Side-chain replacements in an antibody Fv against an HTH luxR-type domain-containing protein

The target is an HTH luxR-type domain-containing protein from unclassified Chloroflexota: MSIWHTFQKFFRPETTPVSQRSFALEGDLLVSLEQLARYRGSTPRKVAADLLERELQLVEVERETWEKWQSLTEREQQVAALICLQYRTHQIATRLQIAPETVRSHVHNILHKMDLPNRIALRQLLTGWDFSSWA

The starting Fv, with heavy and light chains each numbered sequentially, is: VH: QVQLVQSGAEVKKPGASVKVSCKASGYTFLVRSIHWVRQAPGQRLEWMGDILPAINYTGYNQKFKGRVTITRDTSASTAYMELSSLRSEDTAVYYCARHKNRSLDSWGQGTLVTVSS VL: DIVMTQSPLSLPVTPGEPASISCRSRQSLQNDDGLIGLAWYLQKPGQSPQLLIYKASERASGVPDRFSGSGSGTDFTLKISRVEAEDVGVYYCFQSFDQPYTFGGGTKLEIK

Folding the sequences together gives this model.
């Protein structure tokens, strides 16, 4: 599932004010953070905060993308999957037994619902998704 | 609360470049596109382009092709718009705005760029 | 580019009276699922634009219910049921259906 769920299971804040909480890090993770901080000319605290902020943002991107995917119709999901497998319009039309103009209409609907400008952006957003079973 | 805070006003000579920043807060920066819109004195609003920060994907209004570059710094939650080869008709207020629900729901305060010889 | 035409260009209104602003696009702003890429903005003097309506008829958060949007296809309308002094400014329609995204020419609402 998402890394967000994993983070919630492993991080247990100690008793501190709601706006500020701390976590203890030790072992190989702490050593790695110290080494990275030296490389960047920073502190382990700042490096850890930056890494966590980036990961939390990526979790939110994945959550939003999943919600938009769920707003697609079954046929739109089929078309989107085949786009991500790099099928061209005519190949999609043949595979799904529909007219090429119908494929183009589905593509427009997919891009509208997913707030994306074109097929290239769609493929990039879904790069980590596994559509191989739809091949 | 969502805020987009832009860099300050600029005065430039023809032929120079300008780079305007837009720092986002109050939401997850990577999730939403940032759009750039300008407004010349007495004119309508004009869309220049956008960036989806999560995948660093940009789109541009072809009117500005070759002169506009939109970038972002994810660690600073900041988008940038750079306009090169400035002309006097580029004098305008430049806005950044967040995309949500097929609309631009939150706008920066605007950055006046004046191009004069 | 999808041309967006607003009317009227200037709209003087007596306080408390209704107002209506029209926006017409040269191409449909609606897909075959009925999803509409049309929004309305108000730009008050000296301020950034602010979102009033998105998807043709959905009020943005914090927008008073005297504002409503309607329309489909190529013809869209913004209505203000009772105009207040704070409503003065320039109103713009905006299409987010196809890039490049485009704005209407604006309608200046004034109190007479």
């Amino acid at each position: 599932m998402s890394i967000w769920h994993t983070f919630q299971k492993f991080f247990r804040p100690e008793t501190t004010p709601v706006s500020q909480r701390s976590f203890a890090l030790e072992g190989d993770l702490l050593v790695s953070l110290e080494q990275l901080a030296r490389y960047r000319g920073s502190t382990p605290r700042k490096v850890a905060a930056d890494l966590l902020e980036r990961e939390l943002q990526l979790v939110e991107v994945e959550r939003e993308t999943w919600e938009k995917w769920q707003s697609l119709t079954e046929r739109e999901q089929q078309v989107a999957a085949l786009i991500c497998l790099q099928y061209r319009t005519h190949q999609i039309a043949t595979r799904l037994q529909i007219a090429p103009e119908t494929v183009r209409s589905h593509v427009h609907n997919i891009l509208h619902k997913m707030d994306l400008p074109n097929r290239i952006a769609l493929r990039q957003l879904l790069t980590g998704w596994d559509f191989s079973s739809w091949a | 609360q969502v805020q987009l805070v832009q860099s300050g006003a600029e005065v430039k000579k023809p032929g120079a470049s300008v780079k305007v920043s837009c720092k986002a807060s109050g939401y997850t920066f990577l999730v939403r596109s940032i759009h750039w819109v300008r407004q010349a004195p007495g004119q309508r609003l004009e869309w220049m382009g956008d960036i989806l920060p999560a995948i660093n994907y940009t789109g541009y209004n072809q009117k500005f092709k070759g002169r506009v570059t939109i970038t972002r710094d994810t660690s600073a939650s900041t988008a940038y718009m750079e306009l090169s080869s400035l002309r006097s008709e580029d004098t305008a207020v430049y806005y950044c705005a967040r995309h949500k629900n097929r609309s631009l729901d939150s706008w920066g305060q605007g950055t006046l760029v004046t191009v004069s010889s | 580019d999808i041309v967006m035409t607003q009317s009227p260009l200037s709209l003087p209104v007596t306080p408390g009276e209704p107002a209506s602003i029209s926006c017409r696009s040269r191409q449909s702003l609606q897909n075959d699922d009925g999803l509409i890429g049309l929004a309305w903005y108000l730009q008050k003097p000296g301020q950034s634009p602010q979102l009033l309506i998105y998807k043709a008829s959905e009020r943005a958060s914090g927008v008073p219910d005297r504002f409503s949007g309607s329309g489909s296809g190529t013809d869209f309308t913004l209505k203000i049921s009772r105009v207040e002094a704070e409503d003065v400014g320039v109103y713009y329609c905006f299409q987010s259906f196809d890039q490049p995204y485009t704005f209407g020419g604006g309608t200046k609402l004034e109190i007479k």

All structures and binding effects are computed from modelled interfaces rather than measured.

1. Taken together, heavy T28→H and L30→Y with light I36→H and G37→N appear to strongly disfavor predicted binding. In the starting design, heavy T28 rests against target Q57 and E60, heavy L30 against target Q57 and L58, and the two light residues graze target H112. The mutant cannot be placed reliably on the target, and no single replacement can be blamed.

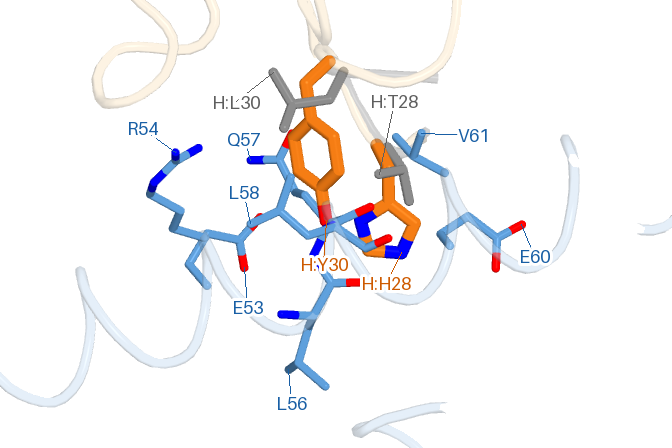
Heavy L30→Y and T28→H, laid onto the earlier pose near target Q57, L58 and E60, with old side chains gray, new ones orange and target residues blue. Dashes in these pictures mark polar contacts in a single prediction; the text goes by what most predictions agree on, which may be fewer bonds.

2. Applied to the running best, still the starting design, heavy T28→P is predicted to disfavor binding greatly. Threonine's contacts with target Q57 and E60 give way to an uncertain binding mode. Proline restricts the backbone and lacks an amide hydrogen, so it may distort CDR-H1.

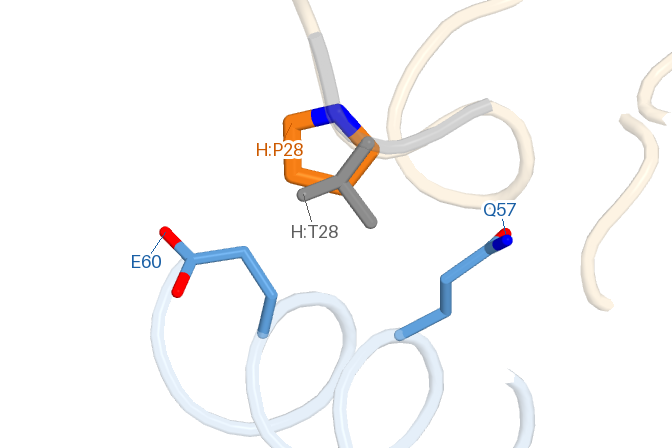
Heavy T28→P beside target Q57 and E60.

3. The heavy H99→F mutant is predicted to bind far more strongly than the running best, and is carried forward. Both rings lie against target D115, so the less polar phenylalanine may simply fit this CDR-H3 site better. Elsewhere, light F97 gains a backbone hydrogen bond to target H108 and light D33 escapes the like charge of target E76, although light D32 loses its hydrogen bond to target S105.

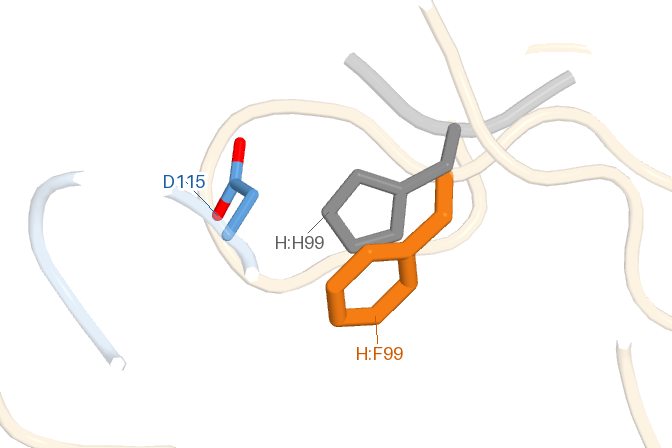
Heavy H99→F beside target D115.

4. Heavy V31→I and I55→T with light D33→H and Q99→L render the modelled binder much less sticky toward the target. Beforehand, heavy V31 meets target E60, V61 and E64, and heavy I55 meets target A121, Q124 and L125, while both light residues are peripheral. No dependable pose remains. A small polar threonine may suit the partly hydrophobic patch poorly, but its effect is not isolated.

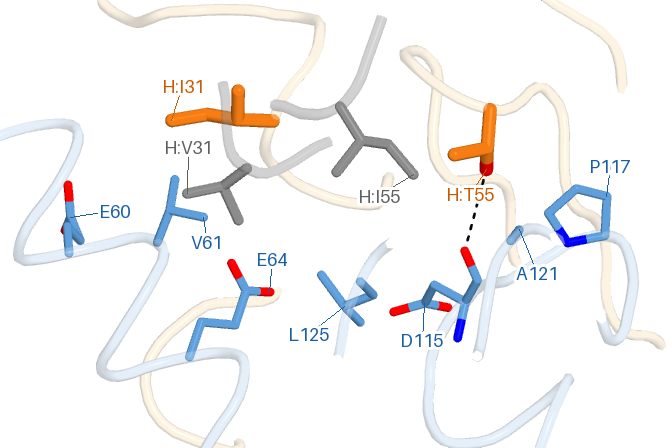
Heavy V31→I and I55→T near target E60, V61, E64, A121 and L125.

5. Introduced into the binder, heavy F29→Y leaves predicted affinity about the same. Either ring only brushes target Q57, so the added hydroxyl seems to find no useful partner. The running best keeps phenylalanine.

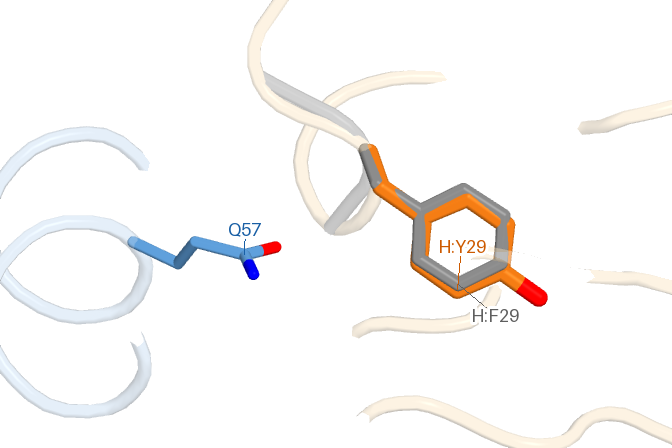
Heavy F29→Y beside target Q57.

6. With heavy T28→K and F29→H and light N31→F and L35→Y swapped in, the Fv ends up a far weaker predicted binder. The original residues include heavy T28, against target Q57 and E60, and light L35, against target H112 and K113. Bulkier side chains may crowd both sites, but the mutant yields no trustworthy complex in which to check this.

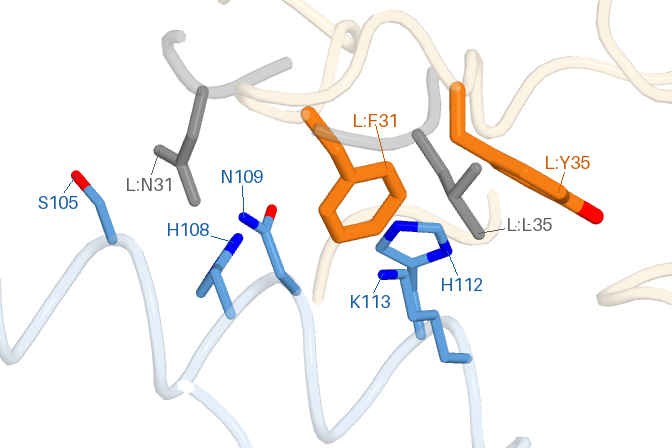
Light N31→F and L35→Y near target S105, H108, N109, H112 and K113.

7. Taken as a set, heavy L52→F, F99→W and R102→D with light F97→E appear to disfavor predicted binding. Heavy F52 gains packing with target L116 and L125, and heavy W99 still meets target D115. However, the salt bridge from heavy R102 to target D115 becomes a pairing of negative charges, and light E97 lacks the phenylalanine's contacts with target H112. These losses plausibly outweigh the added packing.

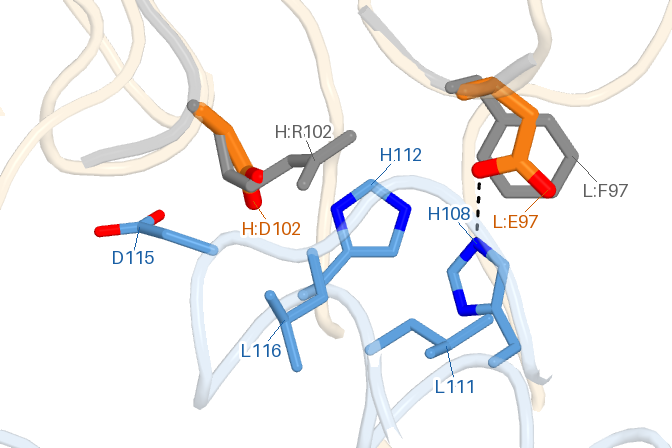
Heavy R102→D and light F97→E near target H108, H112 and D115.

8. Applied to the running best, heavy Y57→T disfavors computed binding. The CDR-H2 tyrosine spans target P117, N118, I120, A121 and Q124 and hydrogen-bonds to N118. Threonine packs against only target P117 and A121, and its new hydrogen bond to target Q124 apparently cannot make up for the ring's broad coverage.

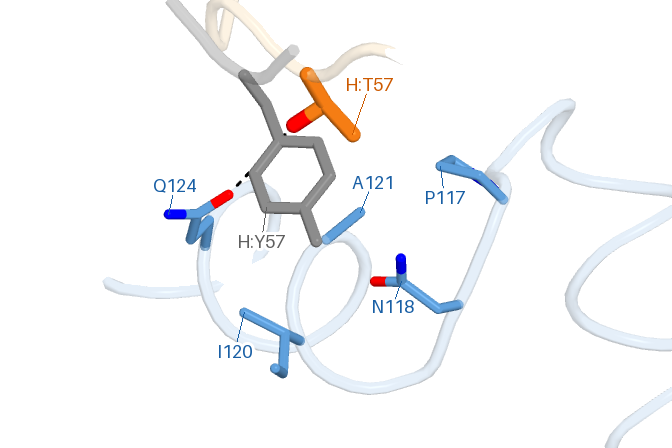
Heavy Y57→T among target P117, N118, I120, A121 and Q124.

9. The heavy R102→Y mutant is expected to bind far less strongly than the running best. Arginine lies along target H112 and forms a salt bridge with target D115, whereas the mutant has no well-defined placement. Together with mutant 7, this suggests that this CDR-H3 position needs a positive charge.

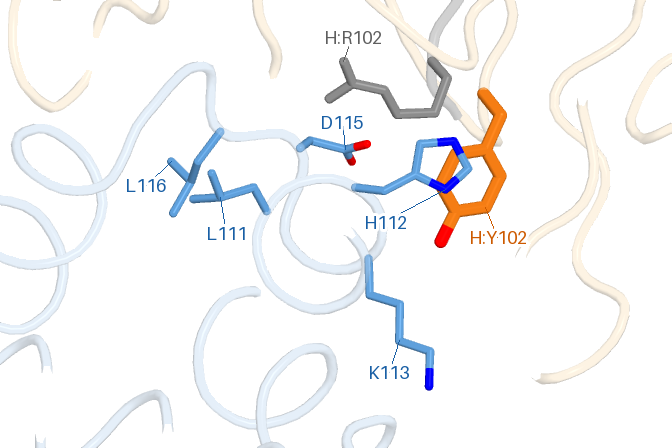
Heavy R102→Y near target H112 and D115.

10. Heavy N101→K renders the modelled binder less sticky toward the target. Asparagine hardly reaches target D115, and lysine gains a backbone hydrogen bond to it but no salt bridge. Light D32 regains its bond to target S105, while light F97 loses its backbone bond to target H108 and light D33 again approaches target E76. These mixed changes do not clearly explain the decline.

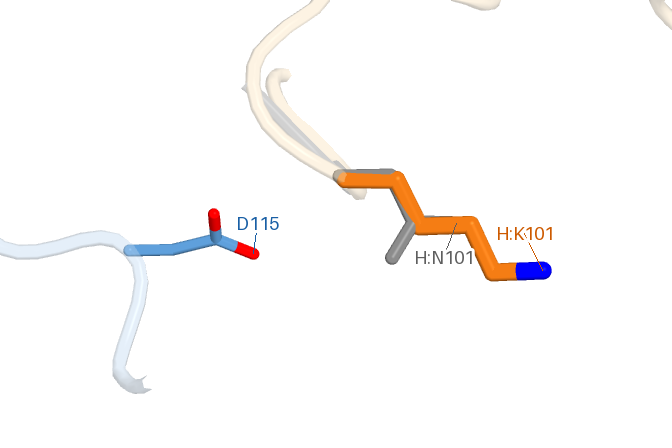
Heavy N101→K beside target D115.

11. Introduced into the binder, light G37→S improves predicted affinity and joins heavy F99 in the running best. Glycine makes no persistent contact, whereas serine hydrogen-bonds to target H112, as light N31 now also does. Light D32 bonds to target S105 as well. This polar network in CDR-L1 seems to outweigh light L35 losing target K113 and light D33 nearing target E76.

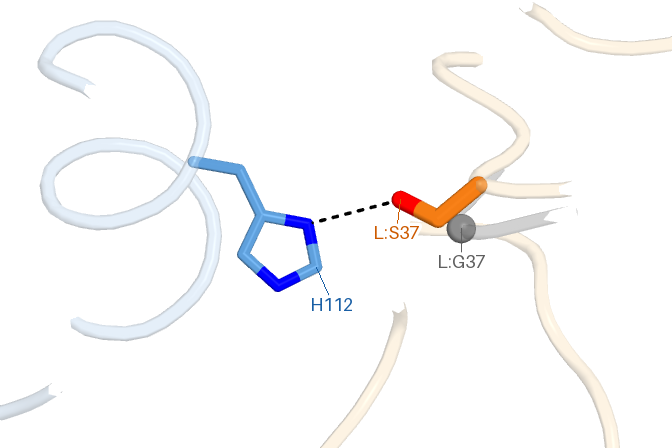
Light G37→S beside target H112.

12. Swapping in heavy R32→Y with light N31→T, D33→G and F97→Y leaves a much weaker predicted binder. The salt bridge from heavy position 32 to target E64 becomes a hydrogen bond, and light positions 31 and 97 lose their bonds to target H112. Heavy F29 and L30 also lose backbone bonds to target Q57. New CDR-H3 bonds to target L111 and D115 apparently do not compensate, though each replacement's share is unknown.

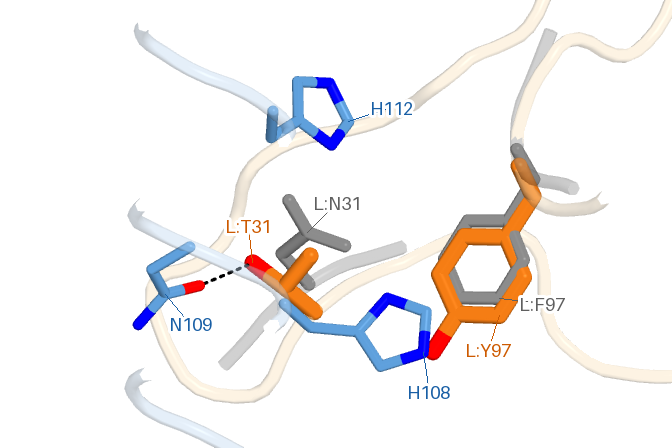
Light N31→T and F97→Y near target H108, N109 and H112.

13. Taken on its own, heavy R32→K appears roughly binding-neutral in the prediction and is not retained. Lysine reproduces both the salt bridge to target E64 and the proximity to positively charged target K68, as expected when charge is conserved.

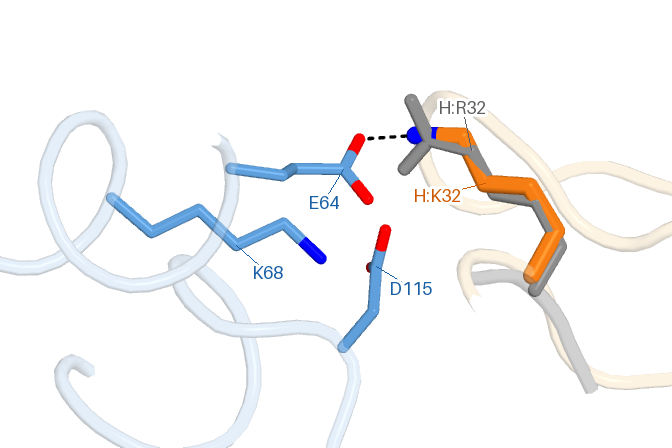
Heavy R32→K near target E64 and K68.

14. Applied to the running best, heavy F29→P, I55→L and N101→A with light D33→G strongly disfavor predicted binding. Previously, heavy F29 makes a backbone hydrogen bond to target Q57, and heavy I55 sits against target A121, Q124 and L125. Proline may disturb the first contact and leucine's different branching the second, but the mutant's pose is too uncertain to tell.

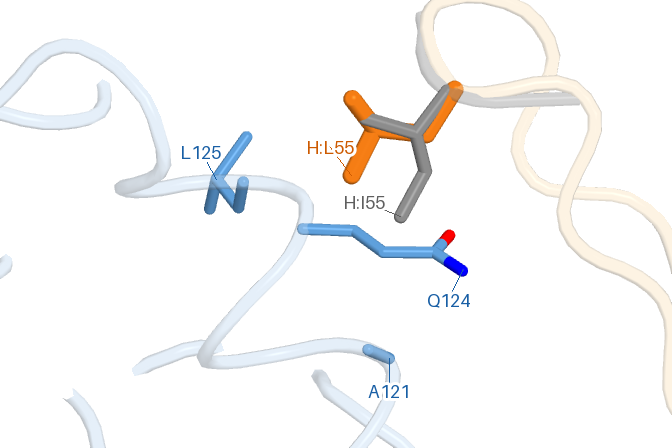
Heavy I55→L, laid onto the earlier pose near target A121, Q124 and L125.

15. The light L35→N mutant is predicted to bind about as strongly as the running best, which stays unchanged. Leucine leans on target H112, while asparagine makes no lasting contact, so this piece of packing seems dispensable.

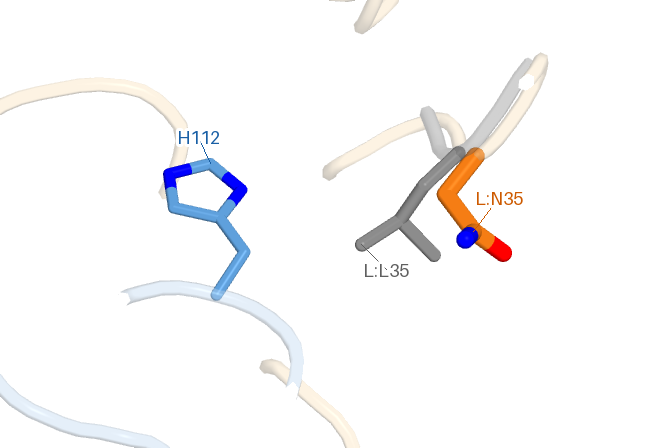
Light L35→N beside target H112.

16. Heavy L30→Y, now alone, renders the modelled binder far less sticky toward the target. Both residues make a backbone hydrogen bond to target Q57 and pack against target Q57, L58 and V61, so the contacts do not explain the loss. The larger, more polar ring may fit this largely aliphatic surface poorly.

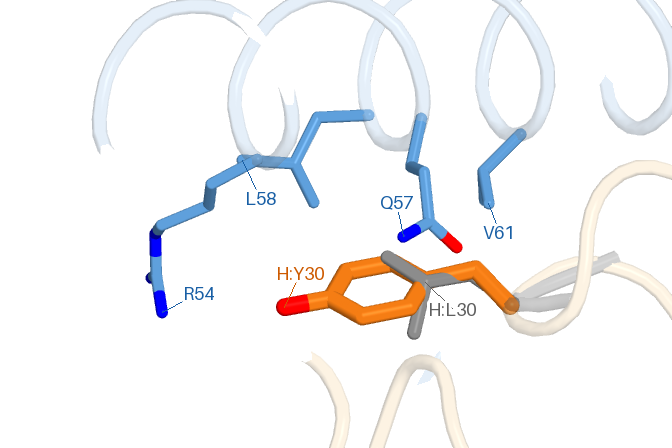
Heavy L30→Y near target R54, Q57, L58 and V61.

17. Introduced together, heavy R32→N, S33→A and K100→R with light L35→N improve predicted affinity and are kept. Heavy N32 gives up both the salt bridge to target E64 and the like-charge approach to target K68. Heavy position 33 still has no stable contact, heavy position 100 still skims target D115, and light N35 leaves target H112 and just grazes K113. The benefit may be indirect, since heavy L52 now packs against target P117, and heavy N101 and R102 gain backbone hydrogen bonds to target D115. No one replacement can take the credit.

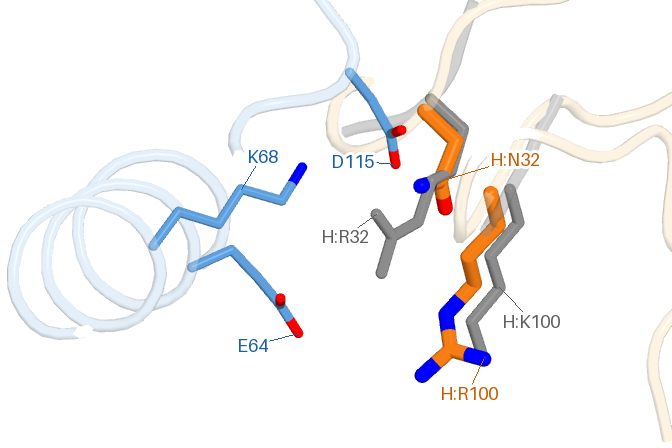
Heavy R32→N and K100→R near target E64, K68 and D115.

The best design overall is mutant 17, which carries heavy R32→N, S33→A, H99→F and K100→R with light L35→N and G37→S. Its interface is modelled with confidence, and it is predicted to bind far more strongly than the starting design.

Its sequence is: VH: QVQLVQSGAEVKKPGASVKVSCKASGYTFLVNAIHWVRQAPGQRLEWMGDILPAINYTGYNQKFKGRVTITRDTSASTAYMELSSLRSEDTAVYYCARFRNRSLDSWGQGTLVTVSS VL: DIVMTQSPLSLPVTPGEPASISCRSRQSLQNDDGNISLAWYLQKPGQSPQLLIYKASERASGVPDRFSGSGSGTDFTLKISRVEAEDVGVYYCFQSFDQPYTFGGGTKLEIK

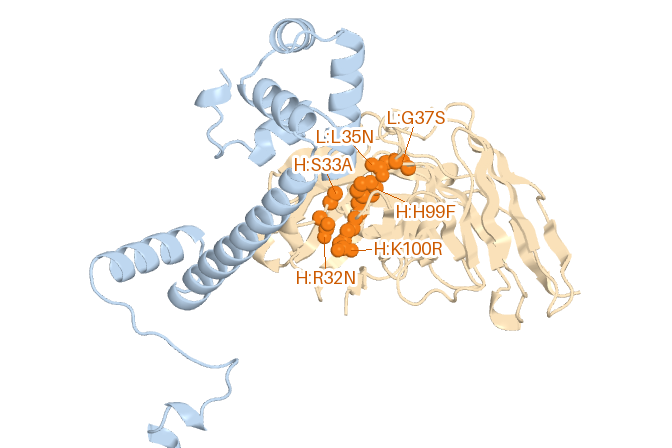
The whole final complex, with the target pale blue, the binder pale orange and side chains that differ from the start as orange spheres.

The predictions favor a binder that engages target H112 and D115 from several sides. At target D115, they prefer phenylalanine to histidine at heavy 99, and a salt-bridging arginine at heavy 102. Around target H108 and H112, they favor a small hydrogen-bonding serine at light 37, alongside light N31 and F97, although those two are replaced only in combinations. On the other contact surfaces, they favor a broad tyrosine at heavy 57 over target P117 to Q124, and threonine at heavy 28 and leucine at heavy 30 against the helix bearing target Q57. Aliphatic heavy V31 and I55 add packing whose individual value is untested.

The predictions argue against proline at heavy 28, tyrosine at heavy 30 or 102, threonine at heavy 57 and lysine at heavy 101, the last showing that positive charge near target D115 is not helpful everywhere. Heavy 32 and light 35 are more permissive, since the best design dispenses with the salt bridge of one and the packing of the other.